Side-chain replacements in a nanobody against anti-sigma F factor antagonist

The target was the anti-sigma F factor antagonist from Bacillota, with this sequence: MEIEKLICDDCLIMRLRGELDHHQAEQVRAAADEALQDKGLQRLILNLGGLSFMDSAGIGVILGRYKQMQQRQGQMAICEIPRAVAKVLEISGIPRVIPFYKSEIEALRQTARGAAVKRRARQR

The starting nanobody, numbered sequentially along its chain rather than by an antibody scheme, was: EVQLVESGGGLVQAGGSLRLSCVASGITLKGSLTAWYRQPPGNERDWVATILGDITLYADSVKGRFTVSRDNAKNTLYLQMNSLEPEDTATYYCWDLRKNIWGQGTLVTVSS

Predicted starting complex, target first:
Amino acid sequence: MEIEKLICDDCLIMRLRGELDHHQAEQVRAAADEALQDKGLQRLILNLGGLSFMDSAGIGVILGRYKQMQQRQGQMAICEIPRAVAKVLEISGIPRVIPFYKSEIEALRQTARGAAVKRRARQR
Amino acid sequence: EVQLVESGGGLVQAGGSLRLSCVASGITLKGSLTAWYRQPPGNERDWVATILGDITLYADSVKGRFTVSRDNAKNTLYLQMNSLEPEDTATYYCWDLRKNIWGQGTLVTVSS
């Protein structure tokens, strides 16, 4: 499993490559937890374009990050879902709860809108 | 043999409640991703709720009214349905990812 982390403004982008299974799930979880210690990060984008396989442990990683971003009133999105994992994501119900975008650029654009809306709501 | 058996469906008035059960045999539900789907008459199967560990997800149409849960000791998945509406009329199915299997379904009819 290869994990690339990038920070753009208040957004953490995590690009995952390889197989996301029981053995690799903890590595991704630990990387996300470490980065999200920065409370200034209010958006998380998971780029799944490099994944060749994902099981229920991988679904658990995604759901755990979703809960984490919900707790800080942040935004989460998934992008570049490869064919190899599209079916398991679809039947899990995740695409109906977490926004899915075709590209990282679109995910960045759309989550920036959501983050601005949440900041205004909190200020009110 | 791996089997999921739904029960608890029936006829209920709008505003009423039902609790559906899905008993698993030949597979342990603890740690598995399991879900409730429903198929309204003449329509396709539609996602209702998912549970994995402590995390639950709900379709917008049922959020706040339905609660999914699991009893590991009984190897049973539950769907508590409150404030039922005629649009909730469907055959309800449980599903398990590990074995990619469906139950036989249980019919819920909500009358106005």
């Amino acid at each position: 499993m290869e994990i690339e982390k990038l920070i753009c403004d208040d957004c953490l982008i995590m690009r995952l490559r390889g197989e996301l299974d029981h053995h690799q799930a903890e590595q991704v979880r630990a990387a996300a937890d470490e980065a999200l210690q920065d409370k200034g990060l209010q958006r998380l984008i998971l780029n799944l374009g490099g994944l060749s396989f994902m099981d229920s442990a991988g679904i658990g990683v995604i759901l755990g990050r979703y809960k984490q971003m919900q707790q800080r009133q942040g935004q989460m999105a998934i992008c570049e879902i490869p064919r190899a994992v599209a079916k398991v994501l679809e039947i899990s119900g995740i695409p109906r709860v977490i926004p899915f975008y075709k590209s990282e650029i679109e995910a960045l654009r759309q989550t920036a809108r959501g983050a601005a809306v949440k900041r205004r709501a909190r200020q009110r | 043999e791996v089997q999921l058996v739904e029960s608890g469906g029936g006829l209920v008035q709008a505003g009423g409640s039902l609790r559906l059960s899905c008993v698993a045999s030949g597979i342990t539900l603890k740690g598995s991703l399991t879900a409730w789907y429903r198929q309204p008459p003449g329509n396709e199967r539609d996602w209702v709720a998912t549970i994995l560990g402590d995390i639950t997800l709900y379709a917008d149409s049922v959020k706040g009214r339905f609660t999914v849960s699991r009893d590991n000791a009984k190897n049973t998945l539950y769907l508590q349905m409150n404030s039922l509406e005629p649009e909730d009329t469907a055959t309800y199915y449980c599903w398990d990812l590990r074995k990619n299997i469906w139950g036989q379904g249980t019919l819920v009819t909500v009358s106005s």

All structures and outcomes below are computed predictions, with no experimental confirmation.

After L33Q/Y58V, the binder was predicted to bind far more loosely than the starting design. Its L33, in CDR1, had rested against target I59 and S92, while its Y58, in CDR2, only grazed target V97. The variant had no reliable modelled position on the target. Putting a polar amide against isoleucine was a plausible cause, but the pair could not show which replacement mattered.

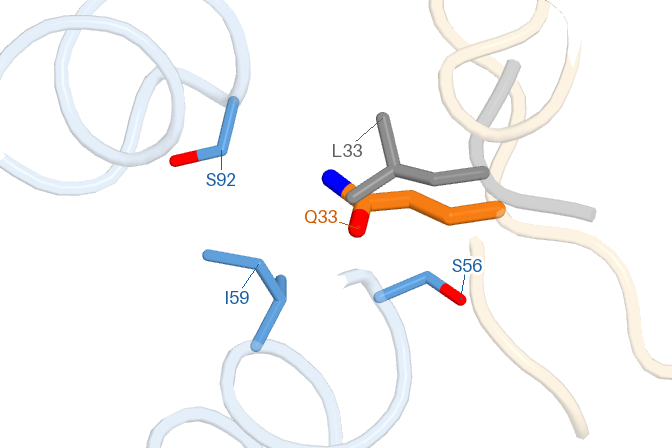
L33Q beside target S56, I59 and S92, with the old side chain gray, the new one orange and target residues blue. Throughout, dashed lines are the polar contacts of just the one model drawn; the text follows the consensus of the predictions, so the two can differ.

The K30A variant was predicted to engage the target about as strongly as the current lead, still the starting design. Neither lysine nor alanine at this CDR1 position kept a steady contact with the target, so the long, charged side chain appeared dispensable. The lead was kept.

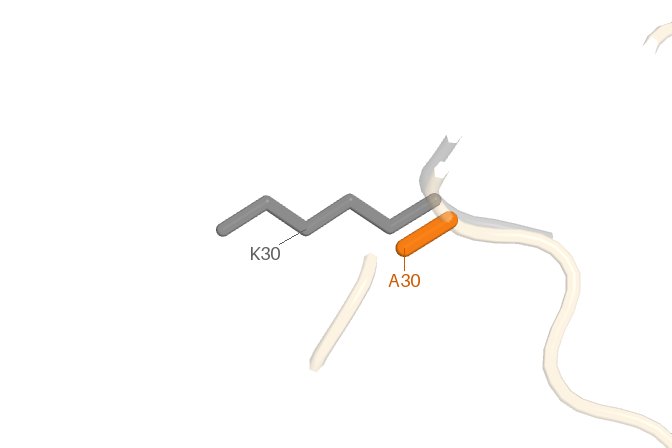
K30A, with no target residue close enough to be drawn.

The model estimated that Y58F left binding essentially unchanged. Phenylalanine kept the ring, lacked the hydroxyl and brushed target V97 as lightly as tyrosine had. The hydroxyl seemed to add little at this edge of the interface, and the replacement was not adopted.

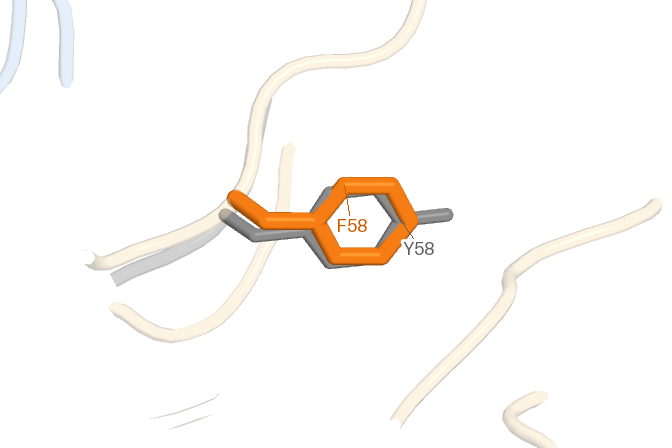
Y58F, with no target residue near enough to appear.

The predicted outcome of L52S/L57S was a large loss of engagement. In CDR2, L52 had lain against target I59 and L63, and L57 against target L63, Y66, I94 and V97. Together the leucines covered a largely hydrophobic surface, which small, polar serines would be poorly suited to shield from water. The variant could not be placed with confidence, and the share of each replacement remained unknown.

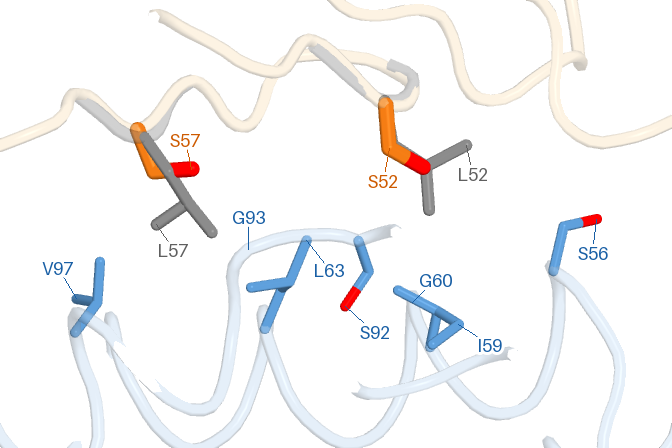
L52S/L57S laid onto the earlier design's pose, near target residues including I59, L63 and V97.

On its own, L33Q sharply reduced predicted binding, and again no dependable complex emerged. This replacement was therefore enough to account for the first variant's result, although Y58V remained untested alone. Glutamine is not far from leucine in size, so the likely problem was polarity: an amide buried near target I59 would give up hydrogen bonds to water and might find none to replace them.

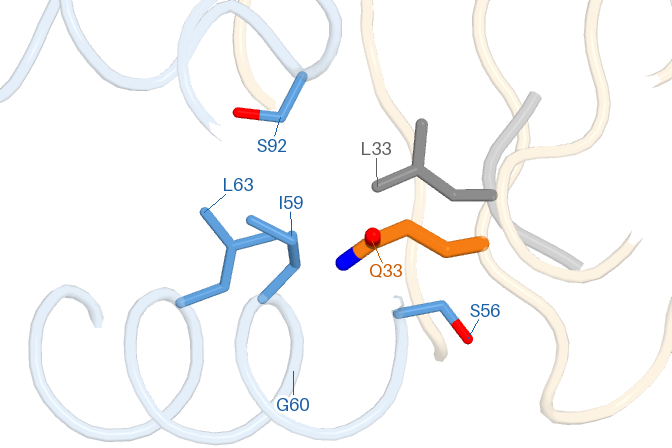
L33Q with target S56, I59, G60, L63 and S92.

Judged against the current lead, the G31N/I55F variant's modelled hold on the target was firmer. In CDR1, G31 had only skimmed target S56, and N31 made no lasting contact. In CDR2, I55 had packed against target L63 and K67, and F55 kept these while also reaching G64. Glycine has no side chain, so it leaves an open spot on a helix where a flat ring can settle. That made I55F the likelier contributor, though the pair did not isolate it. Both replacements entered the new lead.

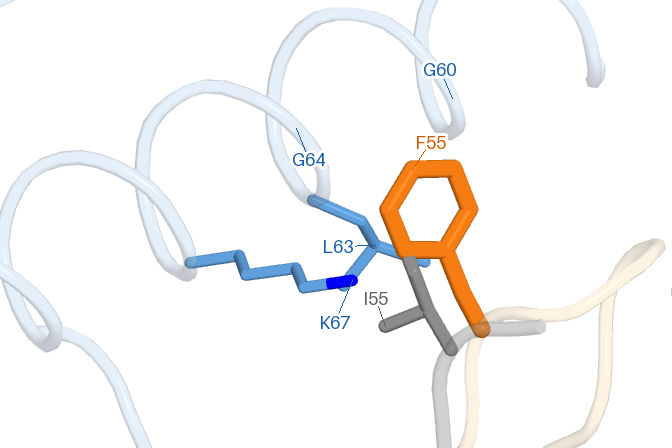
I55F with target G60, L63, G64 and K67.

After L52I, the binder was expected to bind much more loosely. In the current lead, L52 sat against target S56, I59 and L63, whereas the isoleucine variant had no trustworthy placement. These side chains are isomers and similarly hydrophobic, which pointed to shape. Isoleucine branches at the beta carbon, next to the backbone, and may have crowded the loop or fitted badly against the target helix.

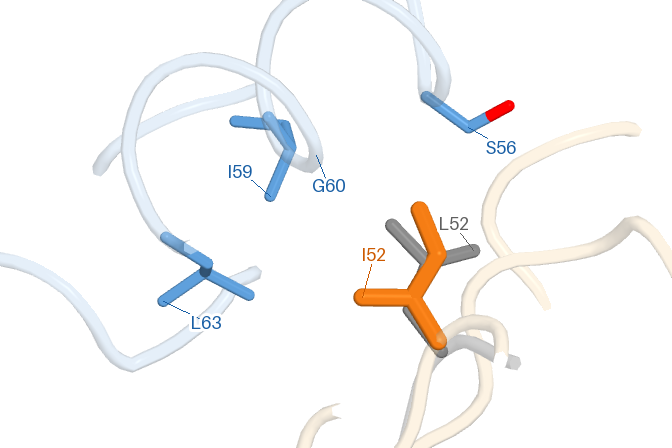
L52I with target S56, I59, G60 and L63.

The L52F variant was predicted to engage the target more strongly than the current lead did. Phenylalanine retained the contacts with target S56, I59 and L63 and extended to G60. Like leucine, it has no beta branch, and its ring may have used the room over this second helix glycine. Elsewhere, the binder's framework residues Y37 and W102 came to pack against target I91. L52F was carried forward.

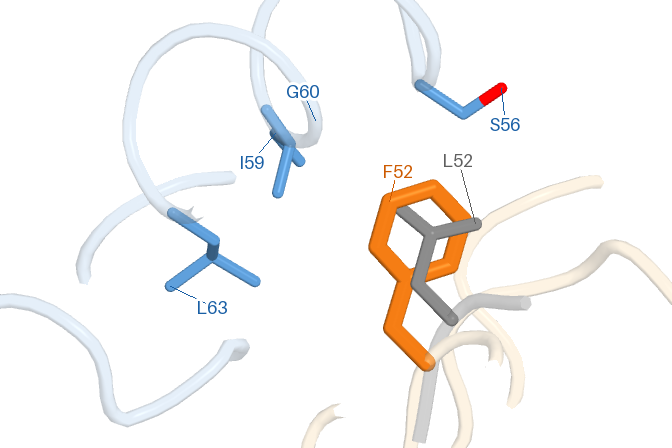
L52F with target S56, I59, G60 and L63.

The model estimated that F52N/F55L greatly diminished binding. N52 formed a hydrogen bond to the backbone of target S56 but gave up the ring's packing along the helix. L55 held on to target L63 and lost G64 and K67. The binder's L33 also gained target S56 and lost S92, and its W102 left target I91. The new hydrogen bond apparently could not repay so much lost packing, though the two replacements could not be judged separately.

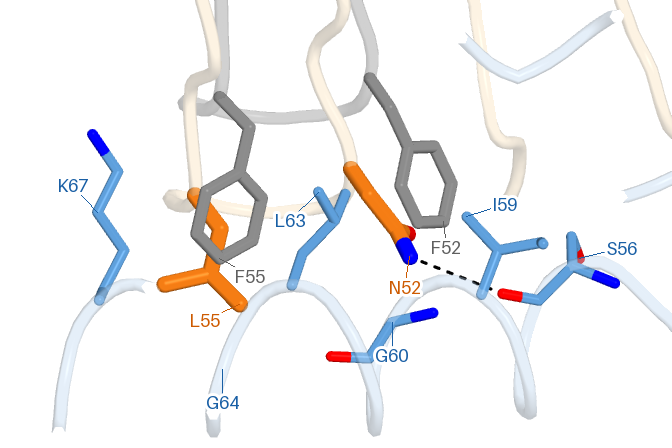
F52N/F55L with target S56, I59, G60, L63, G64 and K67.

For F55V/L97Y, the computed outcome was a loss of engagement. The short V55 reached only target L63, leaving G64 and K67. In CDR3, L97 had touched target V88, and Y97 added S56. The binder's D54 gained a salt bridge with target K67, but its Y37 and W102 no longer packed on target I91. Either the smaller residue at 55 or the bulkier one at 97 could have been responsible, and the added salt bridge did not rescue the variant.

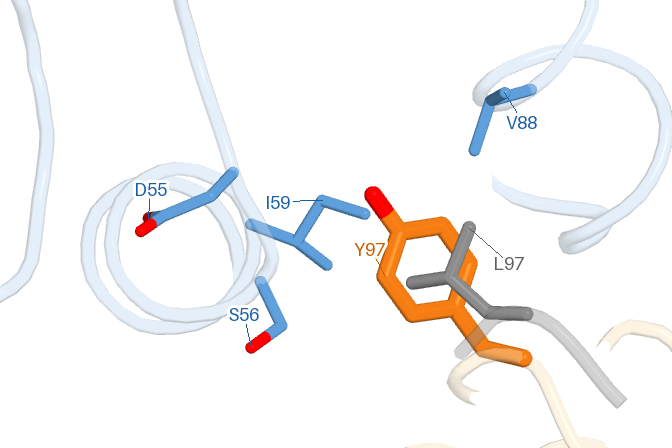
L97Y with target D55, S56, I59 and V88.

In this lead, R98L reduced predicted binding. Neither arginine nor leucine at this CDR3 position had a stable contact with the target, and the only contact lost was the packing of binder Y37 on target I91. An indirect effect on the loop was possible, but the contacts offered no clear explanation.

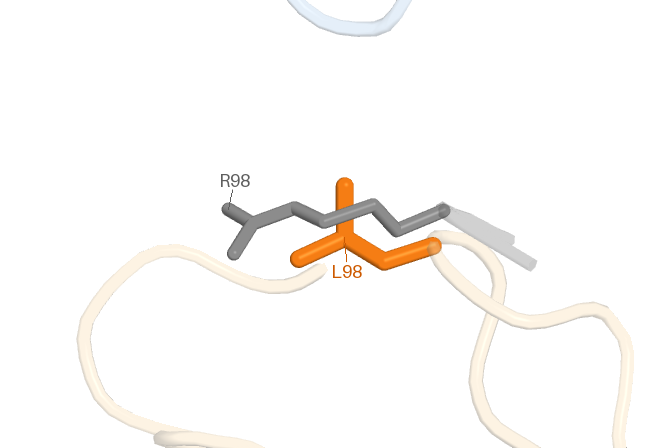
R98L, with no target residue within drawing range.

Against the current lead, the T34N/F52L variant's predicted hold was neither clearly firmer nor looser. Position 34, in CDR1, stayed clear of the target with either residue. Returning to L52 gave up target G60 and kept S56, I59 and L63, while binder T50 gained packing on target S92 and binder W102 lost I91. Given the earlier gain from L52F, a loss might have been expected. Either T34N compensated or the ring's advantage over leucine was less secure than it had seemed. The lead kept T34 and F52.

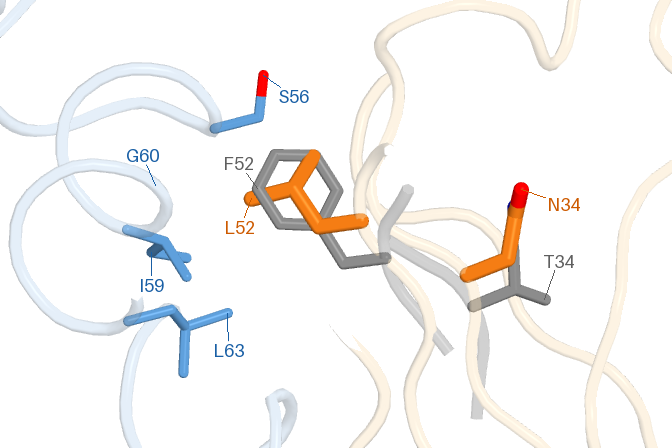
T34N/F52L with target S56, I59, G60 and L63.

After L97M/R98L, the binder was predicted to bind more tightly. M97 kept leucine's contact with target V88 and also reached I59, which binder L33 stopped touching. L98 again made no steady contact. Methionine is hydrophobic, unbranched and flexible, and may have threaded between these two target side chains more easily than leucine. Because R98L alone had been unfavorable, L97M was the probable source of the gain, though it was never tried alone and the two might have worked together. Both were carried into the new lead.

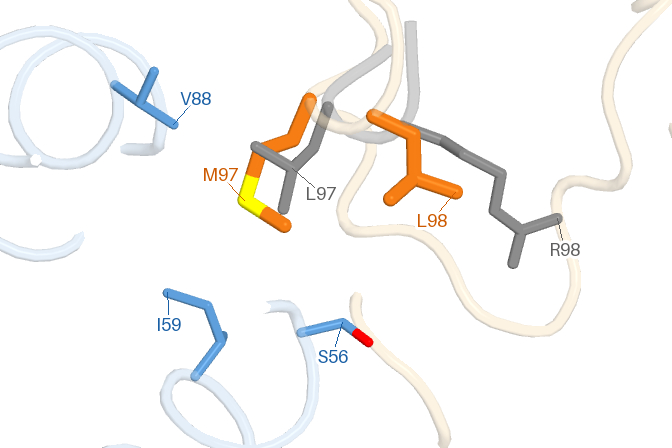
L97M/R98L with target S56, I59 and V88.

The F52I variant was modelled as engaging the target far less strongly than the current lead did. F52 had spanned target S56, I59, G60 and L63, and with isoleucine the complex again became uncertain. Leucine had been accommodated here, so the loss of the ring alone was an unlikely explanation. The repeat in a different background strengthened the inference that beta branching did not suit this position.

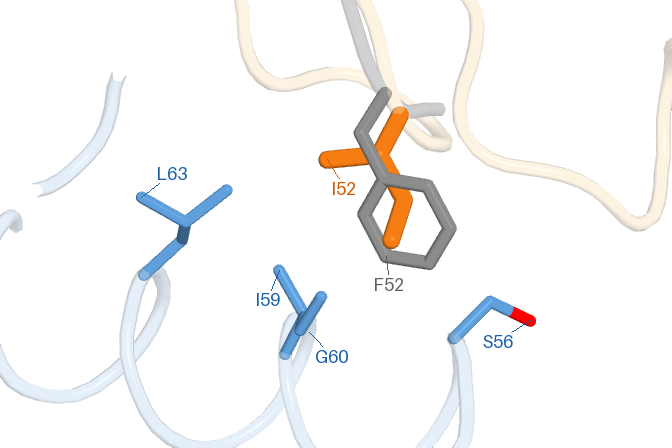
F52I with target S56, I59, G60 and L63.

The model estimated that L29I/K99E made no real difference to binding. Position 29 in CDR1 and position 99 in CDR3 lacked steady target contacts both before and after. Away from the interface, a change of branching and a reversal of charge were tolerated together, and the lead stayed as it was.

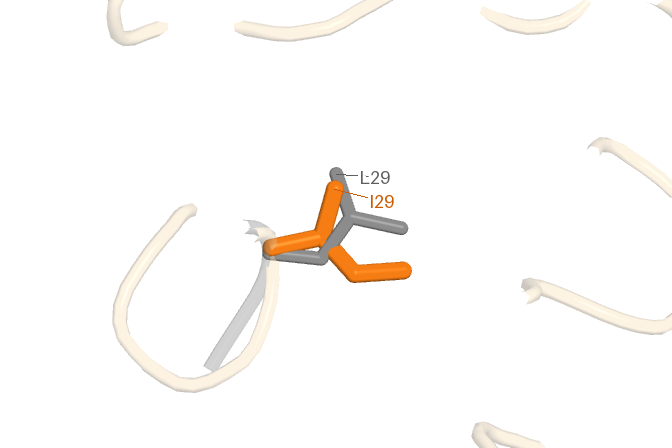
L29I, with no target residue close enough to be shown.

The predicted outcome of K30A, now made in the current lead, was no appreciable change in engagement. As in the starting design, neither side chain settled against the target, so the replacements adopted since then had apparently given this lysine no new role.

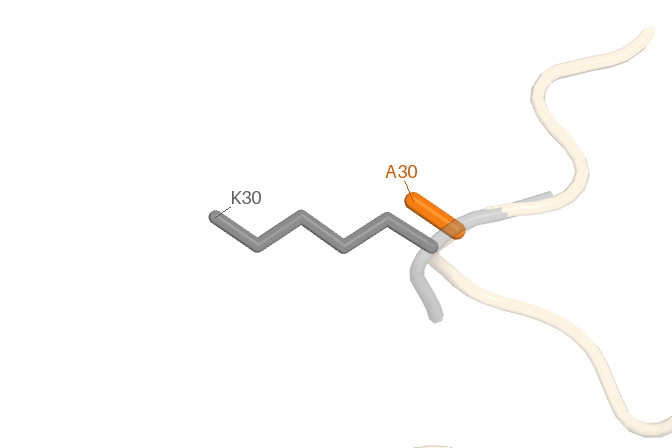
K30A, with no target residue near enough to be drawn.

In the same lead, K30A/T34N left predicted binding about where it was. Both CDR1 positions remained without steady target contacts. Since K30A alone had been neutral, T34N seemed to be neutral too, which made it less convincing as compensation for F52L earlier. Neither replacement was kept.

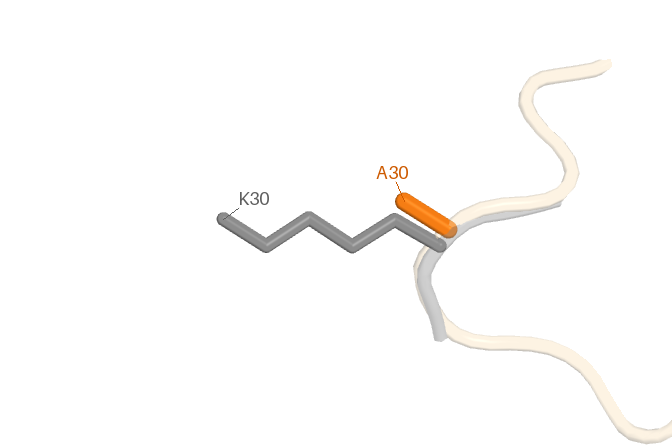
K30A from the K30A/T34N variant, with no target residue within drawing range.

Judged against the current lead, the W95F variant's computed hold was far looser. W95, in CDR3, had packed against target V88, I91 and S92, and the variant could not be confidently positioned. Phenylalanine preserved aromatic character but offered a smaller surface than tryptophan's fused rings. It may have left a gap against the target or given the binder's own loop less support.

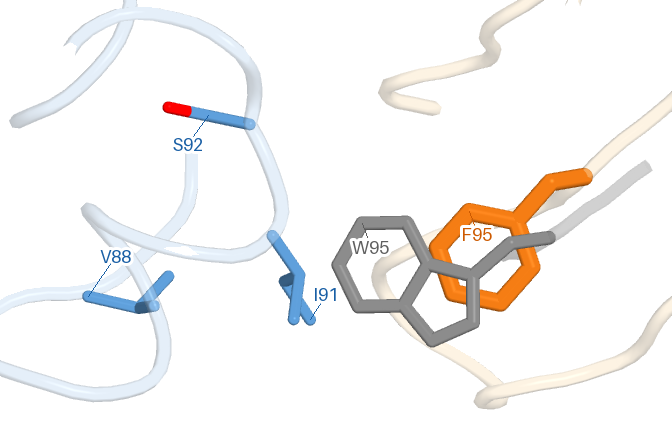
W95F with target V88, I91 and S92.

The best design overall carried G31N/L52F/I55F/L97M/R98L. It had a confidently modelled interface and was predicted to bind far better than the starting design.

Its sequence was: EVQLVESGGGLVQAGGSLRLSCVASGITLKNSLTAWYRQPPGNERDWVATIFGDFTLYADSVKGRFTVSRDNAKNTLYLQMNSLEPEDTATYYCWDMLKNIWGQGTLVTVSS

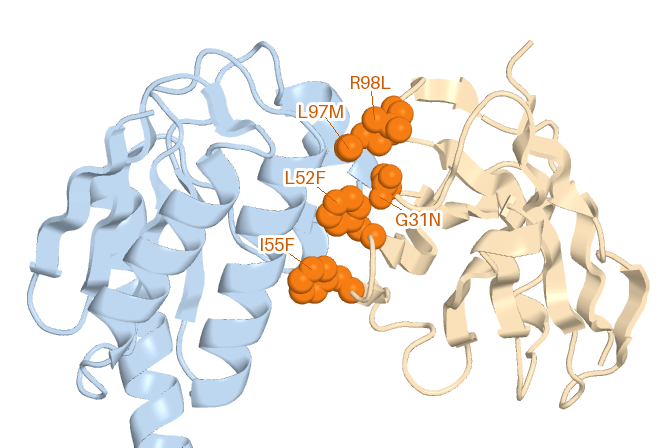
The final complex, with the target pale blue, the binder pale orange and the side chains that differ from the start as orange spheres.

For this target, the predictions favored hydrophobic side chains of the right shape over two neighboring surfaces. On the target helix running from S56 to K67, they favored binder F52 and F55, whose rings lay over target G60 and G64 on either side of L63. Leucine was also workable at 52, and the case for F55 rested on paired replacements. On the target stretch from V88 to V97, they favored the large W95 against V88, I91 and S92, a nonpolar L33 beside S92, and probably a flexible M97 bridging target V88 and I59. Binder L57 covered target Y66, I94 and V97. Binder W47 and W102 added packing, and Y37 and T50 hydrogen-bonded to the backbone of target I91 and S92, though these four were never varied.

The predictions disfavored glutamine at binder position 33, isoleucine at 52, a smaller ring at 95 and R98L on its own. They also went against paired replacements that put polar residues at 52 and 57 or smaller ones at 55, even when a hydrogen bond or salt bridge was gained. The replacements tried at 29, 30, 34 and 99, like Y58F, offered little either way. What the predictions favored most was close nonpolar packing through CDR2 and CDR3.